# Mutations in a minibinder against a DinB-like protein

Target, a DinB-like domain-containing protein from Chloroflexota: MSRQEIVDTLRALPGEIEALVRDLDEEALRRRPAPDQWSIKEVCAHLRDSLEIDGERIRRMLEEDEPSISSYDQEALAREGNYQSVSMPLVLTALRAFSGGNAYVLEGLSEEQWQRGGRHEERGPISVGGYAEQQAEHVRAHLEQIRGLRPAPGR

Starting binder, 63 residues: KLSKKMREFLKVQRLFFQFVRKFNRLHRRSKGDNDDDDDDDEFFVDFMESLWKFIMKFLNTKR

This is the structural model for those sequences.
Amino acid sequence: MSRQEIVDTLRALPGEIEALVRDLDEEALRRRPAPDQWSIKEVCAHLRDSLEIDGERIRRMLEEDEPSISSYDQEALAREGNYQSVSMPLVLTALRAFSGGNAYVLEGLSEEQWQRGGRHEERGPISVGGYAEQQAEHVRAHLEQIRGLRPAPGR
Amino acid sequence: KLSKKMREFLKVQRLFFQFVRKFNRLHRRSKGDNDDDDDDDEFFVDFMESLWKFIMKFLNTKR
């Protein structure tokens, strides 16, 4: 994935989420397809928190020399964040800030900054560019997940 | 090496993200009033969007 494709994916995300959820009521937003699977609302809240973490990690790779990047527990964040109770307008506002801000940073980097590295506890060496690509892939995967969670058209 | 403009942007971005996170926590904790929360959410959303737009506009006009 090119830098521009990554940037475009992050910039488009808030508008794509808004389009997917604007016609949904609270019941549709909170519906879990199975007890151990996230609802649309939970996926959106997860994306918000993921993008904040992604921005912080990229910032560290740009400001620190080979920072150590810890794993985080997505299920613990979801439990502590009460993802089924979030306000969708506030989630969308946060997505605009985090995703738009991350895109702005990435677009403005030099090639040398794009290549700056860090060490992920589980994945090993990673660059800003490699992490940014992973961020965009994660965003696209969750957009598809949300599309699949939408209610079927009437009949 | 980061440019001066990029270092300033990253500082402002970090403070804004901390601010958004704190407001999201306080909103969840205070939710429980029987009043319609849509008006409160709309006001807060408009404020946060305006603040972010101002920050980005200000940073883009700095040299």
């Amino acid at each position: 994935m090119s830098r521009q494709e990554i940037v475009d994916t992050l910039r488009a995300l808030p508008g794509e989420i808004e389009a997917l959820v604007r016609d949904l009521d609270e019941e549709a937003l909170r519906r879990r397809p199975a007890p151990d699977q996230w609802s649309i609302k939970e996926v959106c809240a997860h994306l918000r928190d993921s993008l904040e973490i992604d921005g912080e990690r990229i910032r560290r790779m740009l400001e620190e020399d080979e920072p150590s990047i810890s794993s985080y527990d997505q299920e613990a964040l979801a439990r502590e964040g009460n993802y089924q109770s979030v306000s969708m307008p506030l989630v969308l506002t946060a997505l605009r800030a985090f995703s738009g801000g991350n895109a702005y940073v990435l677009e403005g980097l030099s090639e040398e900054q794009w290549q700056r590295g860090g060490r992920h506890e589980e994945r090993g060496p990673i660059s800003v560019g490699g992490y940014a690509e992973q961020q965009a892939e994660h965003v696209r995967a969750h957009l598809e997940q949300i599309r699949g969670l939408r209610p079927a058209p009437g009949r | 090496k980061l440019s001066k403009k990029m270092r300033e942007f990253l500082k402002v971005q970090r403070l804004f993200f901390q601010f958004v996170r704190k407001f999201n926590r306080l909103h969840r904790r205070s939710k429980g009033d029987n009043d319609d929360d849509d008006d409160d959410d709309e006001f807060f959303v408009d404020f946060m969007e305006s603040l972010w737009k101002f920050i980005m506009k200000f940073l883009n006009t700095k040299r």

The target site was mostly helical, combining a charged stretch (Arg48 to Glu63), a loop around Ser87 and a largely nonpolar surface (Pro89 to Val105). The starting binder could not be placed on the target with confidence. All structures and binding changes here were computational predictions, not experimental observations.

## 1. Val12 to Ala

Binder Val12, in the first helix, had no assignable contacts in the unplaced starting design. Its mutation to Ala was flagged for a large predicted affinity gain, and this variant became the current lead. The complex was now well defined, yet Ala12 made no steady target contact, so any effect was probably indirect, perhaps through helix stability.

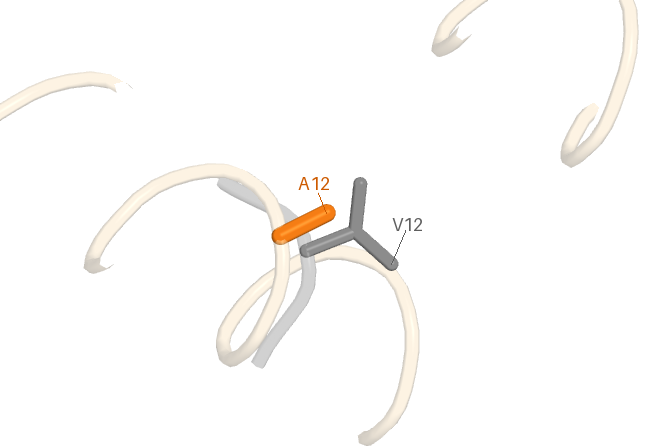
Val12 to Ala, with the old side chain gray and the new one orange; target residues are blue in close-ups, but none lies near enough here. In every panel, a dashed line is a polar contact in that particular model; a bond that most other predictions lack is treated as absent in the text.

## 2. Leu2 to Asp and Phe17 to Val

Binder Leu2, in the N-terminal loop, touched target Leu62, while Phe17, in the first helix, lay against target Glu52, Gly55, Glu56 and Phe98. When both mutations were modeled, the complex was greatly destabilized. No reliable pose remained. Each mutation removed nonpolar surface, and their effects could not be separated.

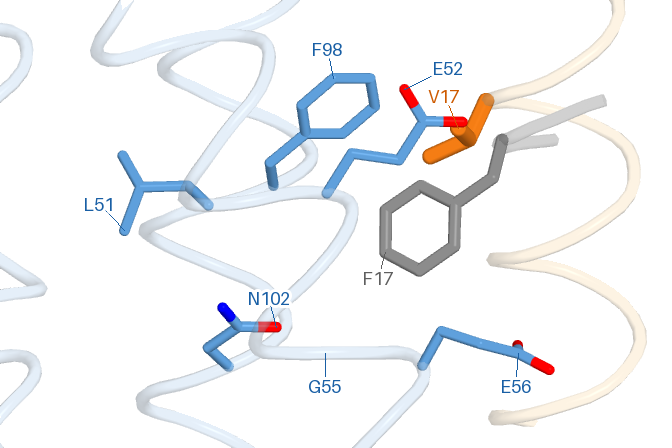
Phe17 to Val, near target Glu52, Gly55, Glu56 and Phe98.

## 3. Phe17 to Ala

The same binder ring, spanning target Glu52, Gly55, Glu56 and Phe98, was replaced alone. The variant was predicted to underperform the current lead by a wide margin. Ala17 reached only Glu52 and Phe98. A methyl group probably could not fill the space over Gly55, which has no side chain.

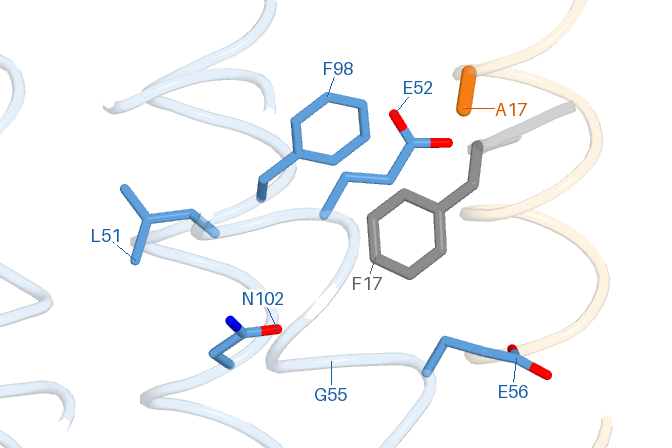
Phe17 to Ala, beside target Glu52, Gly55, Glu56 and Phe98.

## 4. Lys5 to Asp and Phe16 to Lys

In the binder's first helix, Lys5 grazed target Tyr104 and Phe16 rested on target Ala97 and Phe98. With both mutations made, predicted binding went down sharply. The binder no longer docked convincingly. Placing a charge against a nonpolar patch was a plausible cause, although Asp5 may have contributed.

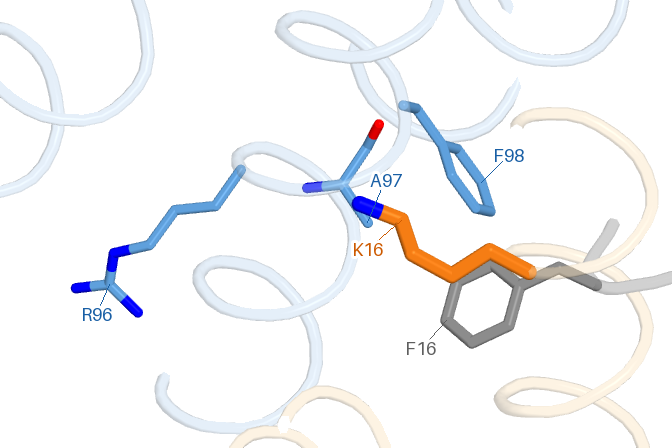
Phe16 to Lys near target Ala97 and Phe98, with the variant overlaid on the earlier pose.

## 5. Asn24 to Asp and Phe44 to Ile

Binder Asn24 (first helix) lightly touched target Arg48, and Phe44 (second helix) brushed target Leu90. In short, the pair was expected to bind much worse. Asp24 formed a salt bridge with Arg48 and Ile44 still brushed Leu90, but binder Arg14 and Phe16 lost packing on target Arg59 and Phe98. The new bridge apparently could not offset the other changes.

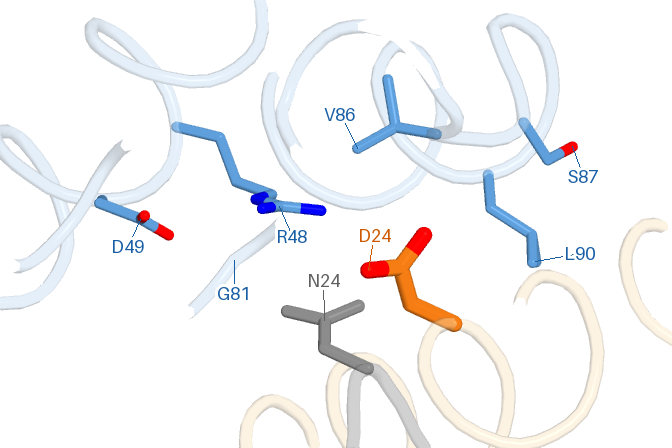
Asn24 to Asp, near target Arg48, Asp49 and Leu90.

## 6. His27 to Trp

Binder His27, late in the first helix, made marginal contact with target Ser87 and Leu90. With Trp there, predicted binding held about level. The larger ring packed against target Val86, Ser87 and Leu90, but this added contact brought no evident benefit, and the mutation was set aside.

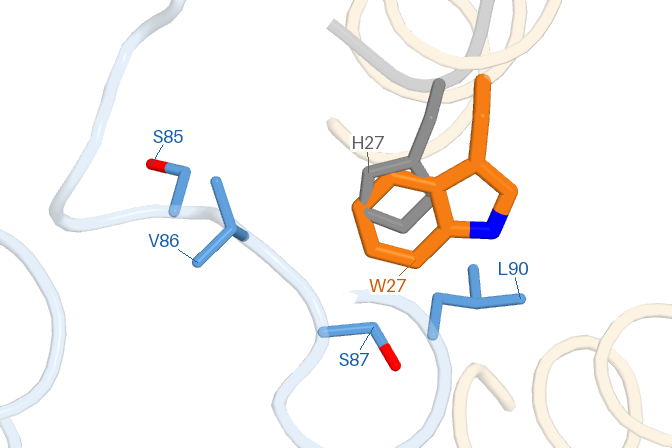
His27 to Trp, beside target Val86, Ser87 and Leu90.

## 7. Phe23 to Ala

Binder Phe23, in the first helix, had no persistent target contact. Its mutation to Ala was flagged for a large predicted affinity loss. The pose became uncertain, which interface contacts did not explain; the ring may have supported the binder's own fold.

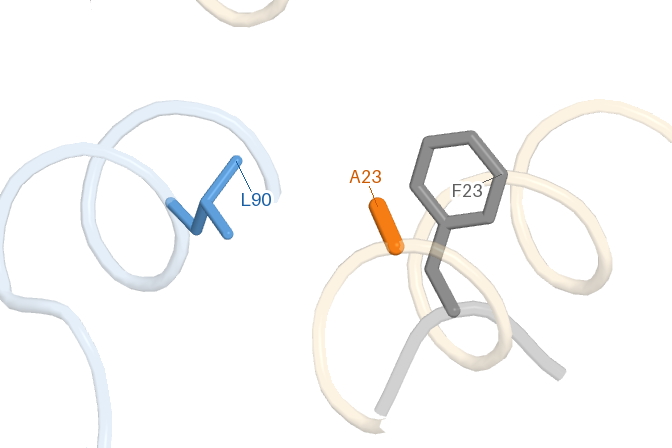
Phe23 to Ala, with target Leu90.

## 8. Val20 to Ile and Arg28 to Ile

In the binder's first helix, Val20 touched target Phe98, while Arg28 hydrogen-bonded to the target Glu80 backbone and lay along Gly81 and Asn82. Modeling the two mutations markedly destabilized the complex. Ile20 met target Ala94 instead, Ile28 kept only Asn82, and binder Phe16 lost Phe98. Crowding at position 20 or the missing hydrogen bond could have been responsible.

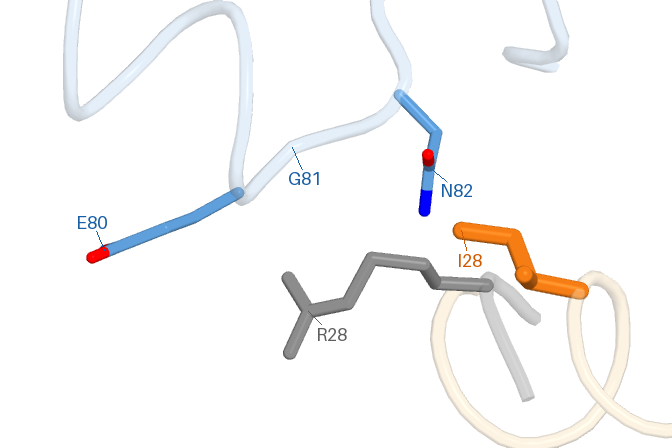
Arg28 to Ile, near target Glu80, Gly81 and Asn82.

## 9. Trp52 to Arg

Binder Trp52, in the second helix, covered target Ala97 and Gly101. The Arg variant fell far short of the current lead in predicted binding. It had no dependable pose. These small target residues probably offered a flat surface suited to a ring, with no acidic partner for Arg.

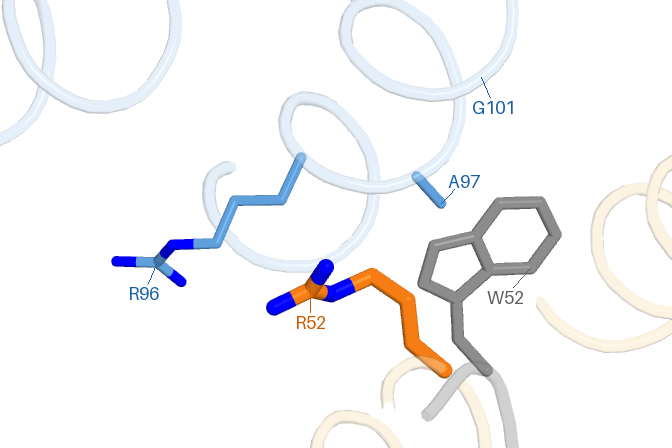
Trp52 to Arg, near target Arg96, Ala97 and Gly101.

## 10. Val45 to Ala

Binder Val45, in the second helix, sat against target Pro89 and Leu90. Shortening it to Ala lowered computed binding substantially. Ala45 kept those contacts and gained a backbone hydrogen bond to target Thr93, but binder Phe16 and Phe17 lost target Phe98 and Gly55, respectively. Val may have served as a spacer that kept both helices seated.

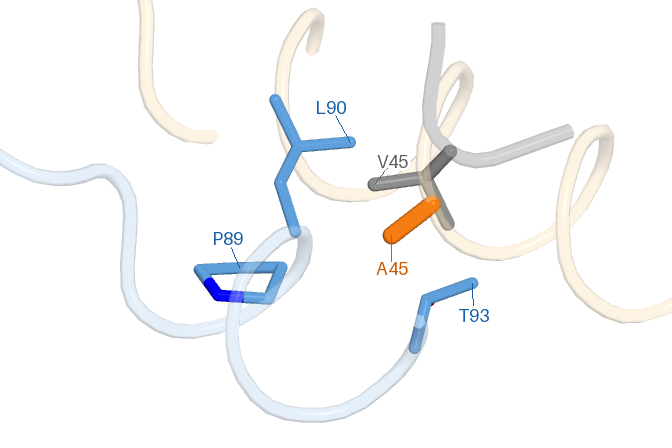
Val45 to Ala, beside target Pro89, Leu90 and Thr93.

## 11. Phe17 to Val and Asp41 to Glu

Binder Phe17 spanned target Glu52, Gly55, Glu56 and Phe98, and Asp41, in the second helix, hydrogen-bonded to target Ser87. The prediction for the pair was much weaker binding. Glu41 preserved its hydrogen bond, whereas Val17 retained only Phe98. Given the Ala17 result, losing the ring was the likelier cause.

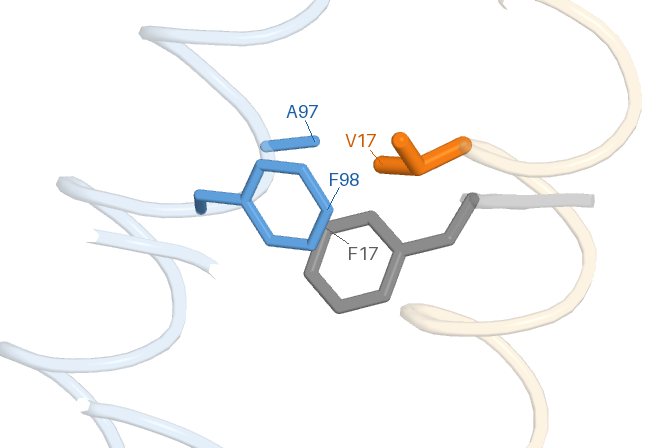
Phe17 to Val near target Ala97 and Phe98, with the old binder overlaid on the new pose.

## 12. Arg14 to Glu

Binder Arg14, in the first helix, formed a salt bridge with target Glu56 and lay against the like-charged target Arg59. On charge reversal, predicted binding worsened greatly. No credible pose was found. Glu might have paired with Arg59, but losing the bridge and facing Glu56 probably mattered more.

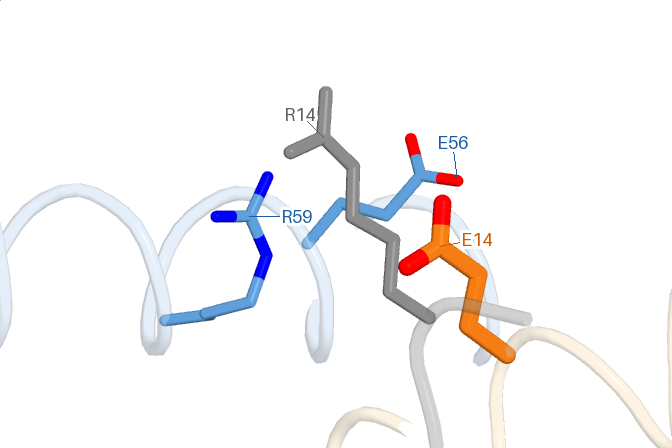
Arg14 to Glu, with target Glu56 and Arg59.

## 13. Arg21 to Thr and Arg28 to Leu

Binder Arg21, in the first helix, formed a salt bridge with target Glu52, and Arg28 contacted target Glu80 to Asn82. Together, the mutations were flagged for a steep drop in predicted affinity. The binder could not be placed reliably. Neither new side chain could reproduce Arg's polar contacts, and either loss might have counted.

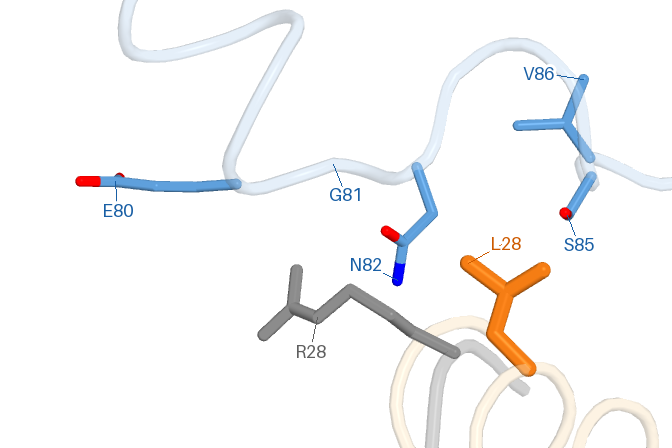
Arg28 to Leu, near target Glu80, Asn82 and Ser85.

## 14. Arg21 to Met and Val45 to Ala

Binder Arg21 paired with target Glu52, and Val45 touched target Pro89 and Leu90. With both replaced, the modeled complex was strongly destabilized. Met21 traded the salt bridge for packing on target Arg48, and Ala45 again added a backbone hydrogen bond to target Thr93. Because Ala45 was harmful alone, the cost of Met21 remained unclear.

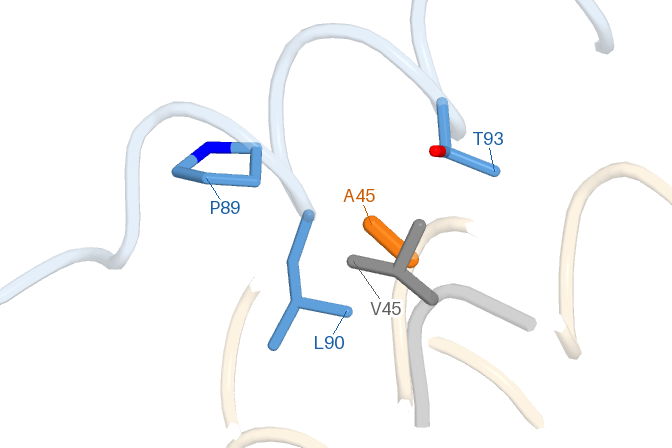
Val45 to Ala, near target Pro89, Leu90 and Thr93.

## 15. Arg28 to Lys

Binder Arg28 hydrogen-bonded to the target Glu80 backbone and touched Gly81 and Asn82. The Lys variant was predicted to perform like the current lead. It kept the hydrogen bond and the Asn82 contact, as might be expected of another long, positive side chain, and was not carried forward.

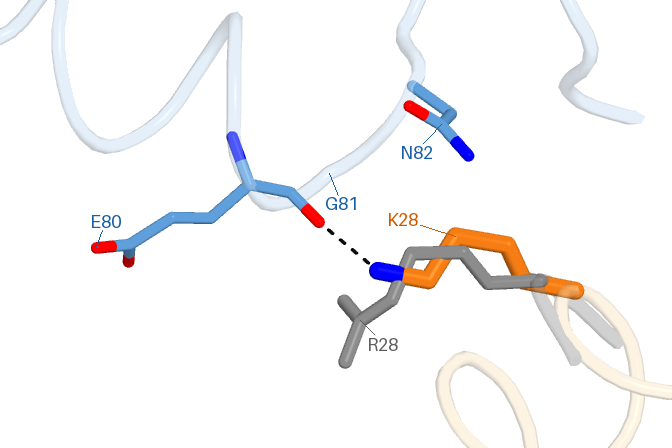
Arg28 to Lys, beside target Glu80, Gly81 and Asn82.

## 16. His27 to Trp and Arg28 to Leu

Binder His27 skimmed target Ser87 and Leu90, while Arg28 reached target Glu80 to Asn82. With both mutations made, predicted binding went up, and this variant became the current lead. Trp27 packed on Ser87 and Leu90, and Leu28 on Asn82 and Ser85, without the Glu80 hydrogen bond. Broader coverage of the loop may have helped. Trp27 alone had been neutral and Leu28 was never tested alone, so the gain could reflect Leu28 or the combination.

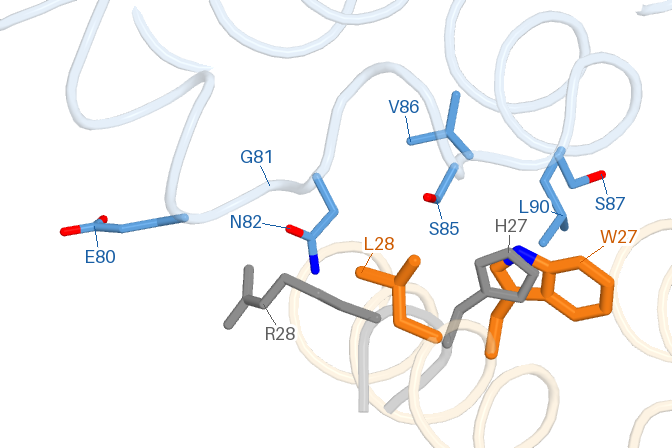
His27 to Trp and Arg28 to Leu, near target Asn82, Ser85, Ser87 and Leu90.

## 17. Phe17 to Ala

In the updated lead, binder Phe17 still lay across target Glu52, Gly55, Glu56 and Phe98. The prediction for Ala was worse binding, and the lead was retained. Ala17 again reached only Glu52 and Phe98. The drop was smaller than before, perhaps because the new loop contacts steadied the complex.

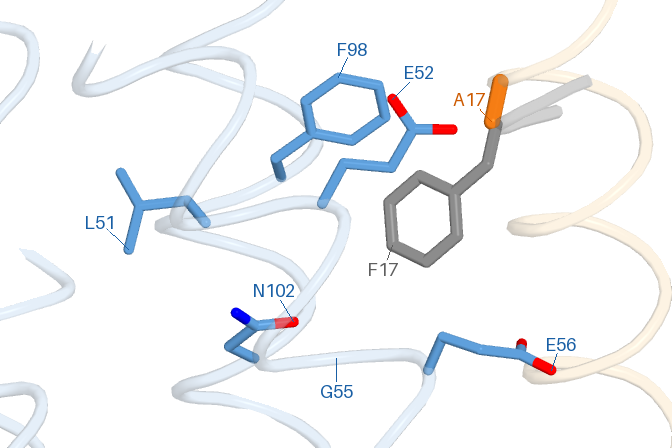
Phe17 to Ala, with target Glu52, Gly55, Glu56 and Phe98.

## Final design

The best design was variant 16, carrying Val12 to Ala, His27 to Trp and Arg28 to Leu. It had a confidently modeled interface and was predicted to bind far better than the start.

Final sequence: KLSKKMREFLKAQRLFFQFVRKFNRLWLRSKGDNDDDDDDDEFFVDFMESLWKFIMKFLNTKR

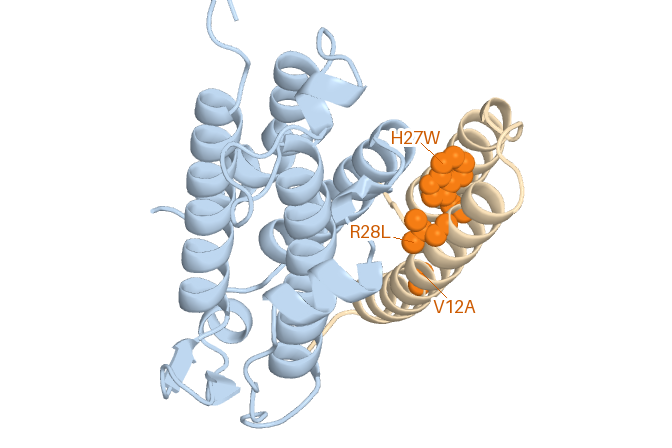
The final complex, with the target pale blue, the binder pale orange and the mutated side chains as orange spheres.

## What the predictions favored

The predictions favored aromatic binder residues over the target's small side chains: Phe17 over Gly55 and beside Phe98, Trp52 over Ala97 and Gly101, and, less directly tested, Phe16 on Ala97 and Phe98. Position 45 preferred Val to Ala against target Pro89 and Leu90.

Positive charge suited the acidic patch, with binder Arg14 facing target Glu56 and Arg21 facing target Glu52, although Arg21 was changed only in pairs. At the target loop, binder Trp27 and Leu28 together were preferred. Without steady target contact, position 12 still favored Ala over Val, and position 23 Phe over Ala.

The changes to avoid were shrinking positions 17, 23 or 45, placing charge on the nonpolar patch, and making position 14 acidic. A new salt bridge or hydrogen bond did not ensure better predicted binding when existing packing was lost.